Scientist: The target is a nucleotidyltransferase domain-containing protein from Mesorhizobium sp.

Target sequence: MKSRSLLQAAGVFEMIFACRVAGICSDWYVFGSVARGAQLPSDIDILCIVQKPGDVSAVYRASEVHLLRAPIHLRILSVENEASLNFIKRCSAVPLL

Starting antibody Fv, numbered sequentially along each chain (H: heavy, L: light; target residues carry no prefix): VH: QVQLQQSGAELVRAGSSVKMSCKASGYTFTLSAFNWVKQRPGQGLEWIGYIKSATGFASYNEKFKGKTTLTVDRSSSTAYMQLRSLTSEDAAVYFCAREYIAPIGGGYIRSISWGQGTTLTVSS VL: DIQMTQTTSSLSASLGDRVTISCRASQDIDGIINWYQQKPDGTVKLLIYYADELHSGVPSRFSGSGSGTDYSLTISNLEHEDIATYFCQQIVQSRRTFGGGTKLEIK

Here is the predicted structure of the unmutated complex.
């Protein structure tokens, strides 16, 4: 699928891998135009859900180099924040494997 | 130590456009995001948006999307902000602030450098 | 959007005093917060990165602390040069947001 190739070229999977190597229990999603199938998006909207609020900074620290290298817009929410906001449903976010 | 030099004060007619610059001098890191911040007289700081120097990717505060265009010229280490359709509400001091990361040993140095600000006055 | 609140807009203290400036986030930001100083001439500089990391060249009388939603900047042994407005900023989300600022005056 063209969307997966776009995410790979932008380094999204390297970013996710860096977080997994750091031991962060997290679930990852794409939303926005890429999730809707845009082929030439101006940005890539990524959502990360962490189990513990204390992992928000760990994700950000592991991700920040990748964020500066690519047109990635990262949103980080705890499970508790997501339960309150219902962001996944509201934004039709699509899980990444 | 990295310094940011912003372009000089501007006096511009309502309805027209202005383009401001923010030049990084000294050692320049490739991992940077140039933020733009508005401050009206007697007010606090309001984030406009940023642009990533590596890609030209810009992200905006929704309030400013129709007002503002951010660009970067990597060869001159200069970021630009254009404001269009100026009104009296655009009269403010505008700052650039460079967020940057530099690798060292097994980690990173991270910092933010601020420019001196550009004063914009809008005449009717 | 994450709102940042500095409830004290202005405070006055004496030379040599210890002051604490507070900042509250509308949701947990896990220490991804910076503190800035704006001098009366309008110049702005970074004081504290990521809640408690003192920026190079900043006097050690400045310190930051906090967790979750509640953060503070502490200035010990106040000096005349500390007359300024102090801002917190969250950077955990792409949309950065600032607190309203706290103006420090010295009696």
């Amino acid at each position: 699928m063209k969307s997966r190739s776009l995410l790979q070229a932008a380094g999204v999977f390297e970013m996710i891998f860096a977080c997994r190597v750091a031991g962060i229990c997290s679930d990852w999603y794409v939303f926005g135009s890429v999730a809707r199938g845009a082929q030439l998006p101006s940005d890539i909207d990524i959502l990360c859900i962490v189990q513990k609020p204390g992992d928000v900074s760990a994700v950000y620290r592991a991700s920040e180099v990748h964020l500066l290298r690519a047109p990635i817009h990262l949103r980080i929410l705890s499970v508790e924040n997501e339960a309150s906001l219902n962001f996944i449903k509201r934004c039709s976010a699509v899980p990444l494997l | 130590q990295v310094q940011l030099q912003q372009s000089g004060a501007e006096l511009v007619r309502a309805g027209s456009s202005v383009k401001m610059s923010c030049k990084a001098s000294g050692y320049t890191f490739t991992l940077s995001a140039f933020n733009w911040v508005k401050q009206r007289p007697g007010q606090g700081l309001e984030w406009i948006g940023y642009i990533k120097s590596a890609t030209g990717f810009a992200s905006y505060n929704e309030k400013f999307k129709g007002k503002t265009t951010l660009t970067v010229d990597r060869s001159s280490s200069t970021a630009y902000m254009q404001l269009r359709s100026l009104t009296s509400e655009d009269a403010a001091v505008y700052f650039c602030a460079r967020e940057y990361i530099a690798p060292i040993g097994g980690g990173y140095i991270r910092s933010i450098s601020w420019g001196q600000g550009t004063t914009l006055t809008v005449s009717s | 959007d994450i709102q940042m609140t500095q409830t004290t807009s202005s405070l006055s203290a004496s030379l040599g005093d210890r002051v604490t400036i507070s900042c509250r986030a509308s949701q947990d930001i896990d220490g991804i917060i910076n503190w800035y100083q704006q001098k009366p001439d309008g110049t702005v500089k970074l004081l504290i990165y990521y809640a408690d990391e003192l920026h190079s060249g900043v006097p050690s009388r400045f310190s930051g602390s906090g967790s979750g939603t509640d953060y503070s900047l502490t200035i010990s042994n106040l000096e005349h040069e500390d007359i300024a407005t102090y801002f917190c900023q969250q950077i955990v989300q792409s949309r950065r947001t600032f607190g309203g600022g706290t103006k420090l005056e010295i009696k």

Colleague: All the structures and binding effects here are predictions, and none is a measurement.

Scientist: Would a mutant with H:Ser32 to Gly, H:Phe57 to Leu and H:Tyr108 to His improve on the starting design, our first reference?

Colleague: No, it's a large predicted setback, with no reliable binding arrangement. In the reference, H:Phe57 rests on Ser42, Asp43 and Pro71, H:Tyr108 meets Val65, and H:Ser32 grazes Leu68. The blame can't be divided among them.

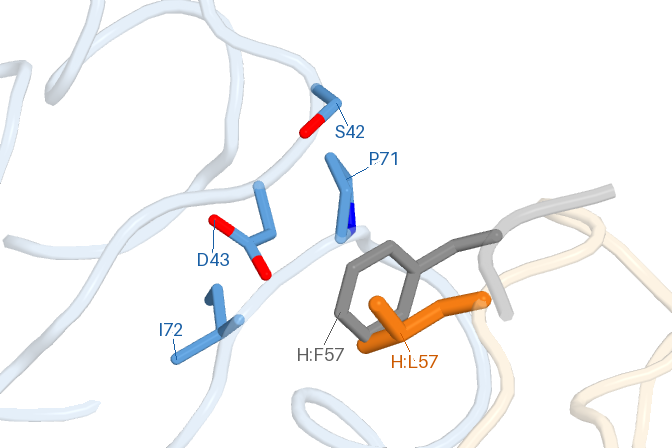
H:Phe57 to Leu near Ser42, Asp43, Pro71 and Ile72, with the old side chain gray, the new one orange and the target blue. Dashes in these pictures mark polar contacts in a single prediction; some don't hold up in repeat predictions, and the text doesn't count them.

Scientist: How does a mutant with H:Lys52 to Leu, L:Gln93 to Lys and L:Arg96 to Val bind?

Colleague: Far more weakly than the reference, by prediction, and its placement is uncertain. H:Lys52 normally hydrogen-bonds to the backbone of Leu67, Ala70 and Ile72, which a leucine side chain cannot do. But L:Gln93 also bonds to the Ile76 backbone and L:Arg96 brushes Tyr60, so the cause may be shared.

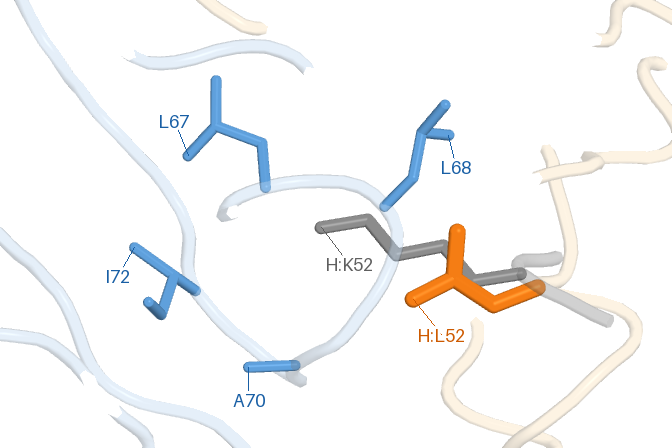
H:Lys52 to Leu, overlaid on the reference pose, near Leu67, Leu68, Ala70 and Ile72.

Scientist: Does H:Thr30 to Asp bring about stronger binding?

Colleague: No, predicted binding roughly matches the reference, which stays. Neither side chain at this CDR-H1 position makes lasting contact with the target.

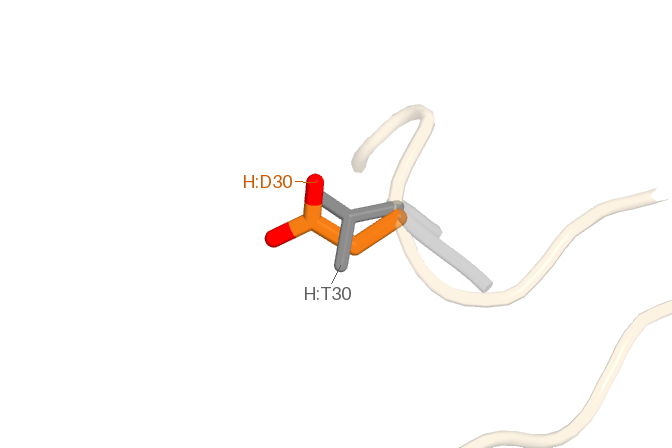
H:Thr30 to Asp, with no target residue near enough to draw.

Scientist: Would H:Tyr108 to Trp alone be an improvement?

Colleague: No, the prediction is a large setback. The CDR-H3 tyrosine lies against Val65, while the mutant finds no dependable position on the target. Perhaps the bulkier indole fits poorly beside that helix.

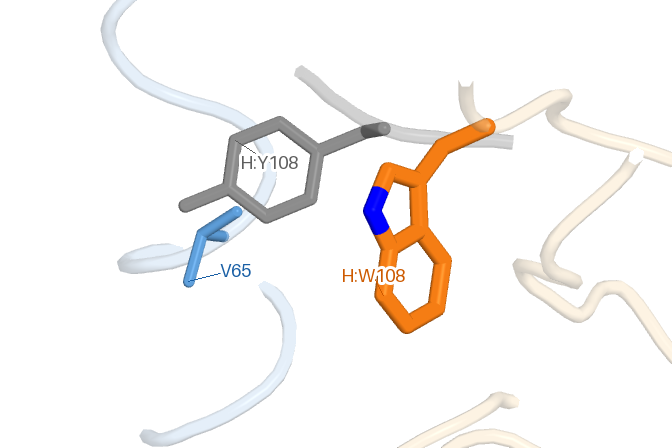
H:Tyr108 to Trp, overlaid on the reference pose, beside Val65.

Scientist: Describe the binding with H:Lys52 to Leu, L:Asp28 to Glu and L:Ile32 to Leu.

Colleague: It's predicted to be weaker, and the antibody shifts. H:Leu52 touches Leu68 and Ala70 but loses the lysine's backbone bonds, a plausible though unisolated cause. L:Leu32 keeps Ser57 and Tyr60 and adds Arg61, while L:Glu28 trades a faint touch on Pro53 for one on Ser57. H:Thr55 also leaves Ala70.

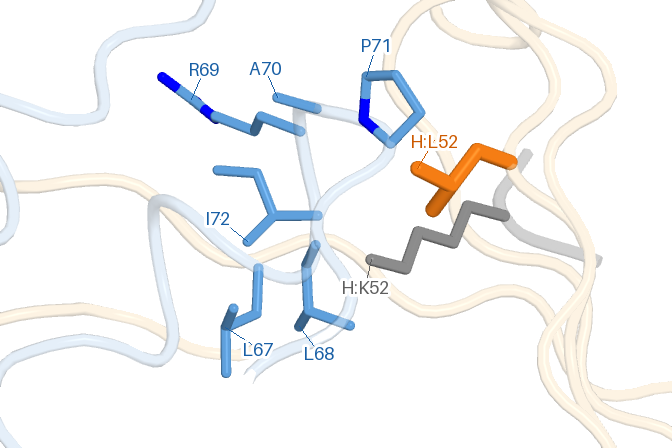
H:Lys52 to Leu beside the target stretch from Leu67 to Ile72.

Scientist: Do H:Pro103 to Phe, L:Asp30 to Tyr and L:Val92 to Tyr strengthen binding?

Colleague: Yes, stronger binding is predicted, and this becomes the reference. L:Tyr30 gives up the aspartate's bonds to Ser57, but covers Pro53 and Val56 and hydrogen-bonds to Asn81. Where valine only skimmed Val56 and Tyr60, L:Tyr92 sits against Val56 and bonds to the Ile76 backbone. H:Phe103 lightly reaches Val65 and Arg69, where proline had no stable contact. Tyrosine seems suited to nonpolar surface edged with polar partners, though the credit belongs to the whole set.

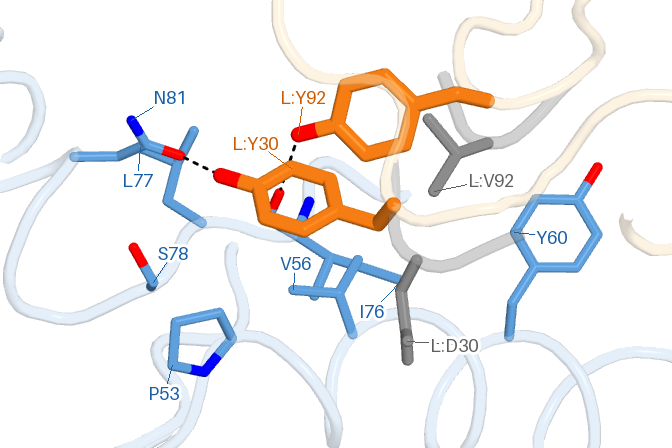
L:Asp30 to Tyr and L:Val92 to Tyr near Pro53, Val56, Tyr60, Ile76 and Asn81.

Scientist: Would H:Leu31 to Val, H:Tyr108 to Trp and L:Ile32 to Met improve on that?

Colleague: No, a setback is expected. H:Val31 still meets Leu68, and L:Met32 retains Ser57 and Tyr60. H:Trp108 loses the tyrosine's contact with Val65, and its earlier showing alone makes it the likeliest cause.

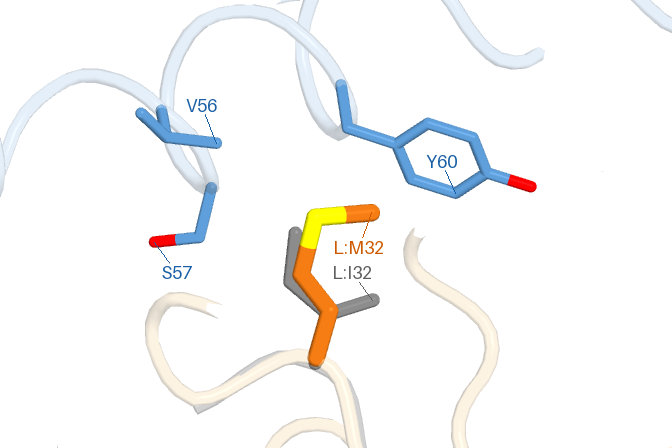
L:Ile32 to Met beside Val56, Ser57 and Tyr60.

Scientist: How does the mutant with H:Ala33 to Val, H:Phe57 to Leu and L:Glu53 to Pro compare?

Colleague: It's modelled as binding much more weakly, without a trustworthy docked structure. In the reference, H:Ala33 grazes Leu68, H:Phe57 contacts Asp43 and Pro71, and L:Glu53 forms a salt bridge with Arg61. Proline might distort CDR-L2, or valine might crowd CDR-H1, but the contacts don't settle it.

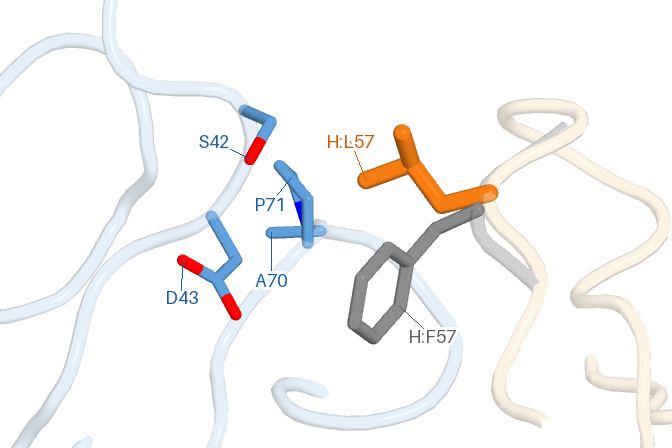
H:Phe57 to Leu, overlaid on the reference pose, near Ser42, Asp43, Ala70 and Pro71.

Scientist: Does binding get stronger with L:Ile32 to Val, L:Tyr50 to Asn and L:Ser94 to Asp?

Colleague: No, predicted binding weakens sharply, and no convincing complex emerges. L:Ile32 lies on Ser57 and Tyr60, while L:Tyr50 covers Tyr60 and Arg61 and bonds to Glu64. Shrinking both could leave that helix poorly supported. L:Ser94's hydrogen bond to His73 is also at stake.

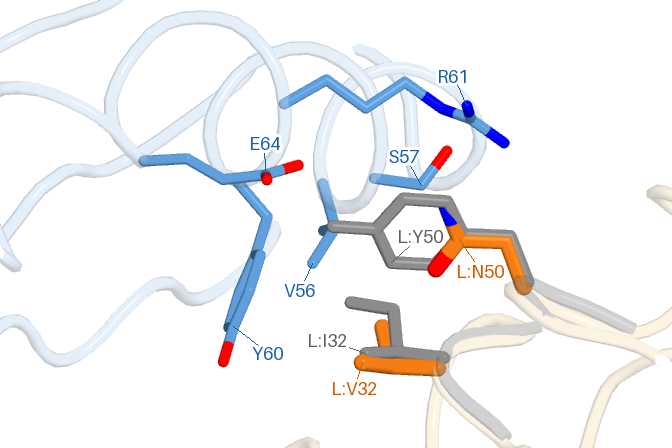
L:Ile32 to Val and L:Tyr50 to Asn, overlaid on the reference pose, near Ser57, Tyr60, Arg61 and Glu64.

Scientist: Would H:Phe57 to Leu with L:Glu53 to Val give us a better design?

Colleague: No, it's predicted to be a lateral change, so the reference stands. H:Leu57 keeps the ring's contacts with Asp43 and Pro71. L:Val53 loses the bridge to Arg61, while L:Ile91 settles against Tyr60. Both ring and bridge look dispensable, suggesting the earlier H:Leu57 mutants suffered from their other replacements.

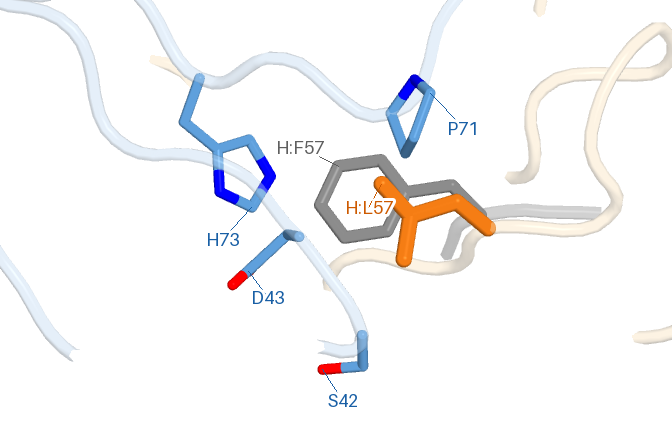
H:Phe57 to Leu near Ser42, Asp43, Pro71 and His73.

Scientist: Describe the binding with H:Arg110 to Gln and L:Tyr92 to Leu.

Colleague: It's computed to be far weaker, with no well-defined fit. H:Arg110 forms a salt bridge with Glu64, despite the like charge of Arg61 nearby, and neutral glutamine cannot. Leucine lacks the ring and hydroxyl of L:Tyr92, which meets Val56 and bonds to the Ile76 backbone. Either change could matter.

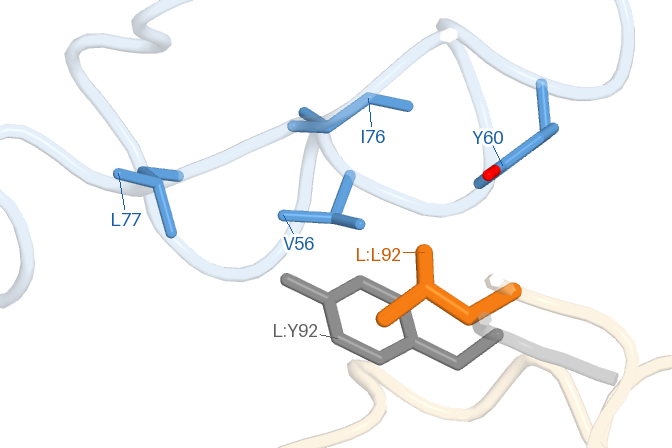
L:Tyr92 to Leu near Val56, Tyr60, Ile76 and Leu77.

Scientist: Do H:Tyr108 to Glu, H:Arg110 to Glu and L:Tyr30 to Phe bring stronger binding?

Colleague: No, predicted binding falls steeply, and the arrangement is unresolved. The glutamates replace a ring on Val65 and the positive partner of Glu64, which they may repel. Phenylalanine also lacks the hydroxyl that L:Tyr30 can offer Asn81.

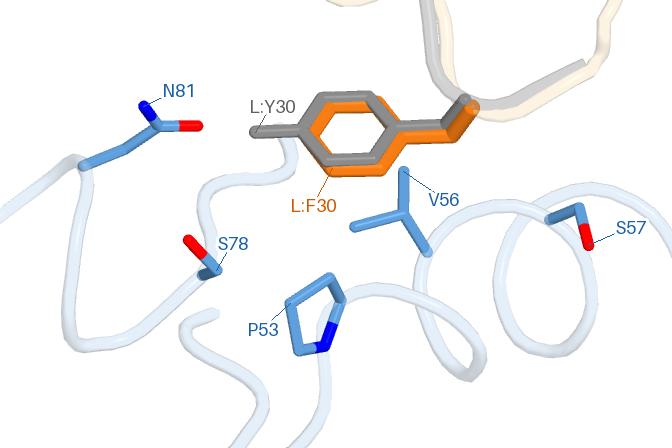
L:Tyr30 to Phe, overlaid on the reference pose, near Pro53, Val56 and Asn81.

Scientist: Would swapping the reference for the H:Phe57 to Val mutant help?

Colleague: Yes, it's a predicted improvement and our new reference. This CDR-H2 position keeps Pro71 and drops Asp43. A compact hydrophobic group may suit the proline without crowding the charged aspartate, which both phenylalanine and leucine reach, though no new contact explains the gain.

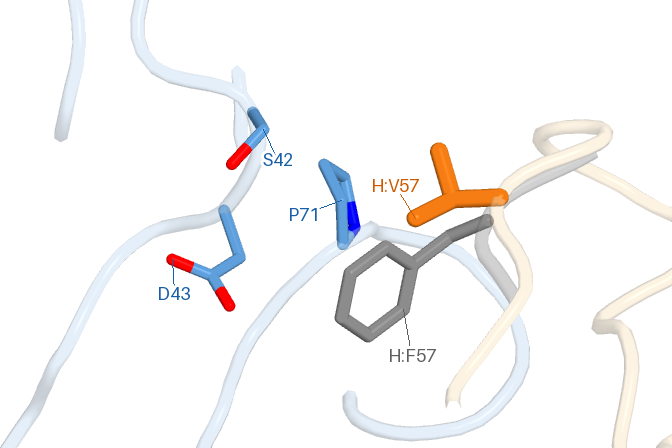
H:Phe57 to Val near Ser42, Asp43 and Pro71.

Scientist: How does H:Leu31 to Ala bind by comparison?

Colleague: More weakly, the prediction says. Leucine spans Val65, Leu68 and Arg69, whereas alanine reaches only Leu68. H:Phe103 also loses Val65, and H:Tyr108 loses the contact and hydrogen bond it has with Glu64 in this reference. The leucine's bulk appears to fill this patch and may steady CDR-H3.

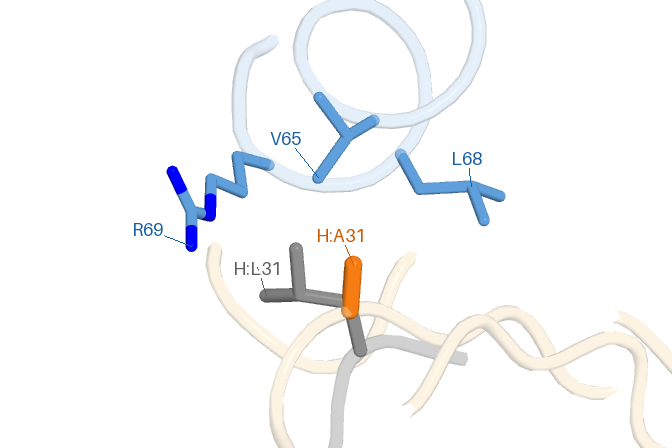
H:Leu31 to Ala beside Val65, Leu68 and Arg69.

Scientist: Do H:Ser32 to Ala, H:Thr55 to Asn and H:Arg110 to Val strengthen binding?

Colleague: No, binding is expected to weaken greatly, and the docking is unreliable. In the reference, H:Ser32 skims Leu68 and H:Thr55 rests on Ala70. Valine cannot supply H:Arg110's bridge to Glu64, a recurring suspect, although the more polar asparagine may contribute.

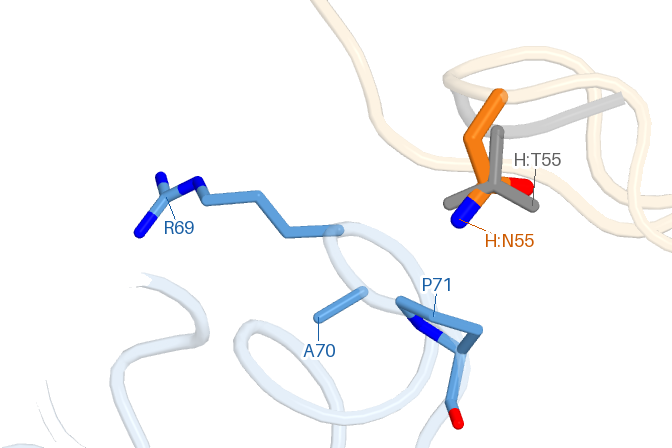
H:Thr55 to Asn, overlaid on the reference pose, near Arg69, Ala70 and Pro71.

Scientist: Would H:Ser32 to Ala with L:Ile91 to Arg be an improvement?

Colleague: Yes, by prediction, and both carry forward into the reference. H:Ala32 grazes Leu68 as serine did, and L:Arg91 has no persistent contact where isoleucine brushed Tyr60. L:Ser94 gains a bond to His73, but H:Tyr108 lets go of Glu64 and Val65. These contacts don't account for the gain.

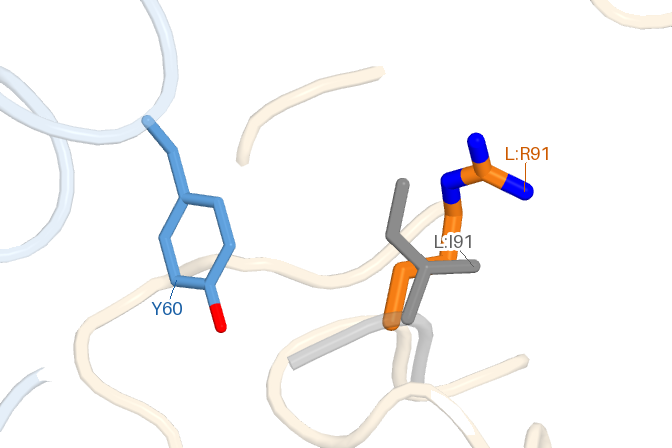
L:Ile91 to Arg near Tyr60.

Scientist: Describe the binding with H:Thr30 to Asp and H:Arg110 to Val.

Colleague: It's predicted to be far weaker. H:Val110 still touches Glu64 but loses the salt bridge, and a new one from L:Arg91 to Glu64 doesn't compensate. H:Leu31 loses Leu68 and L:Ser94 loses His73. H:Asp30 stays clear of the target and made little difference alone earlier, so removing the arginine is probably responsible.

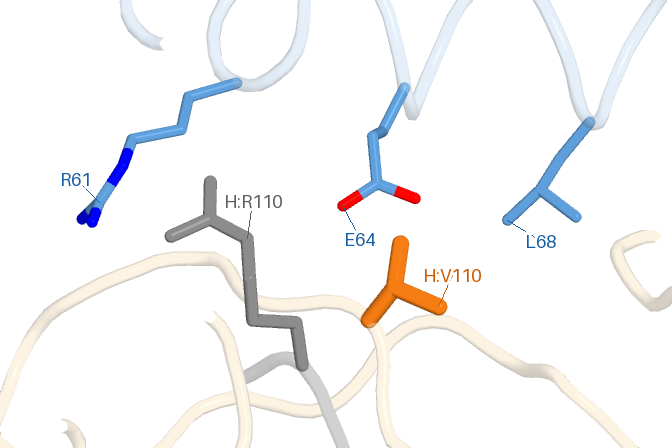
H:Arg110 to Val near Arg61, Glu64 and Leu68.

Scientist: Does L:Tyr50 to Ser bring about stronger binding?

Colleague: No, predicted binding weakens. Tyrosine lies across Tyr60, Arg61 and Glu64 and hydrogen-bonds to Glu64, while serine only just reaches Arg61. L:Tyr92 also loses its snug contact with Ile76. A hydroxyl alone seems insufficient without the ring's surface and reach.

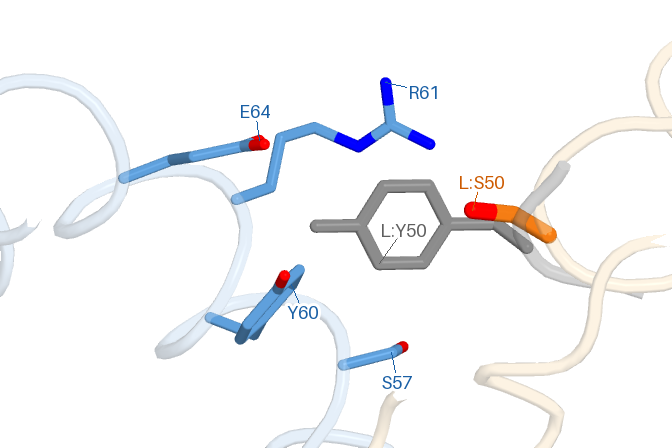
L:Tyr50 to Ser near Ser57, Tyr60, Arg61 and Glu64.

Scientist: Which design comes out best?

Colleague: The one carrying H:Ser32 to Ala, H:Phe57 to Val, H:Pro103 to Phe, L:Asp30 to Tyr, L:Ile91 to Arg and L:Val92 to Tyr. It's predicted to bind far better than the start, through a confidently modelled interface.

Its sequence is: VH: QVQLQQSGAELVRAGSSVKMSCKASGYTFTLAAFNWVKQRPGQGLEWIGYIKSATGVASYNEKFKGKTTLTVDRSSSTAYMQLRSLTSEDAAVYFCAREYIAFIGGGYIRSISWGQGTTLTVSS VL: DIQMTQTTSSLSASLGDRVTISCRASQDIYGIINWYQQKPDGTVKLLIYYADELHSGVPSRFSGSGSGTDYSLTISNLEHEDIATYFCQQRYQSRRTFGGGTKLEIK

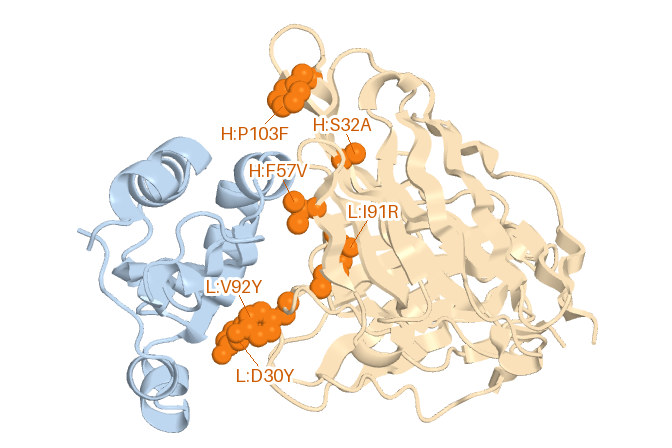
The final complex, with the target pale blue, the binder pale orange and side chains that differ from the start as orange spheres.

Scientist: What does this target want from a binder?

Colleague: The predictions favor a close hold on the helical surface from Pro53 to Arg69. Glu64 is central, pairing with the positive H:Arg110 and hydrogen-bonding to L:Tyr50. Hydrophobic H:Leu31 and H:Ile101 cover Val65 and Leu68, and L:Ile32 meets Ser57 and Tyr60. L:Tyr30 and L:Tyr92, which arrived together, combine ring contact around Val56 with bonds to Asn81 and the Ile76 backbone.

At the following loop, they favor a donor like H:Lys52 for the backbone of Leu67, Ala70 and Ile72, and a compact H:Val57 against Pro71. H:Thr30 and the L:Glu53 salt bridge look more forgiving. They argue against removing the charge of H:Arg110, shrinking H:Leu31 or L:Tyr50, enlarging H:Tyr108 to Trp and, less certainly, replacing H:Lys52 with a nonpolar side chain.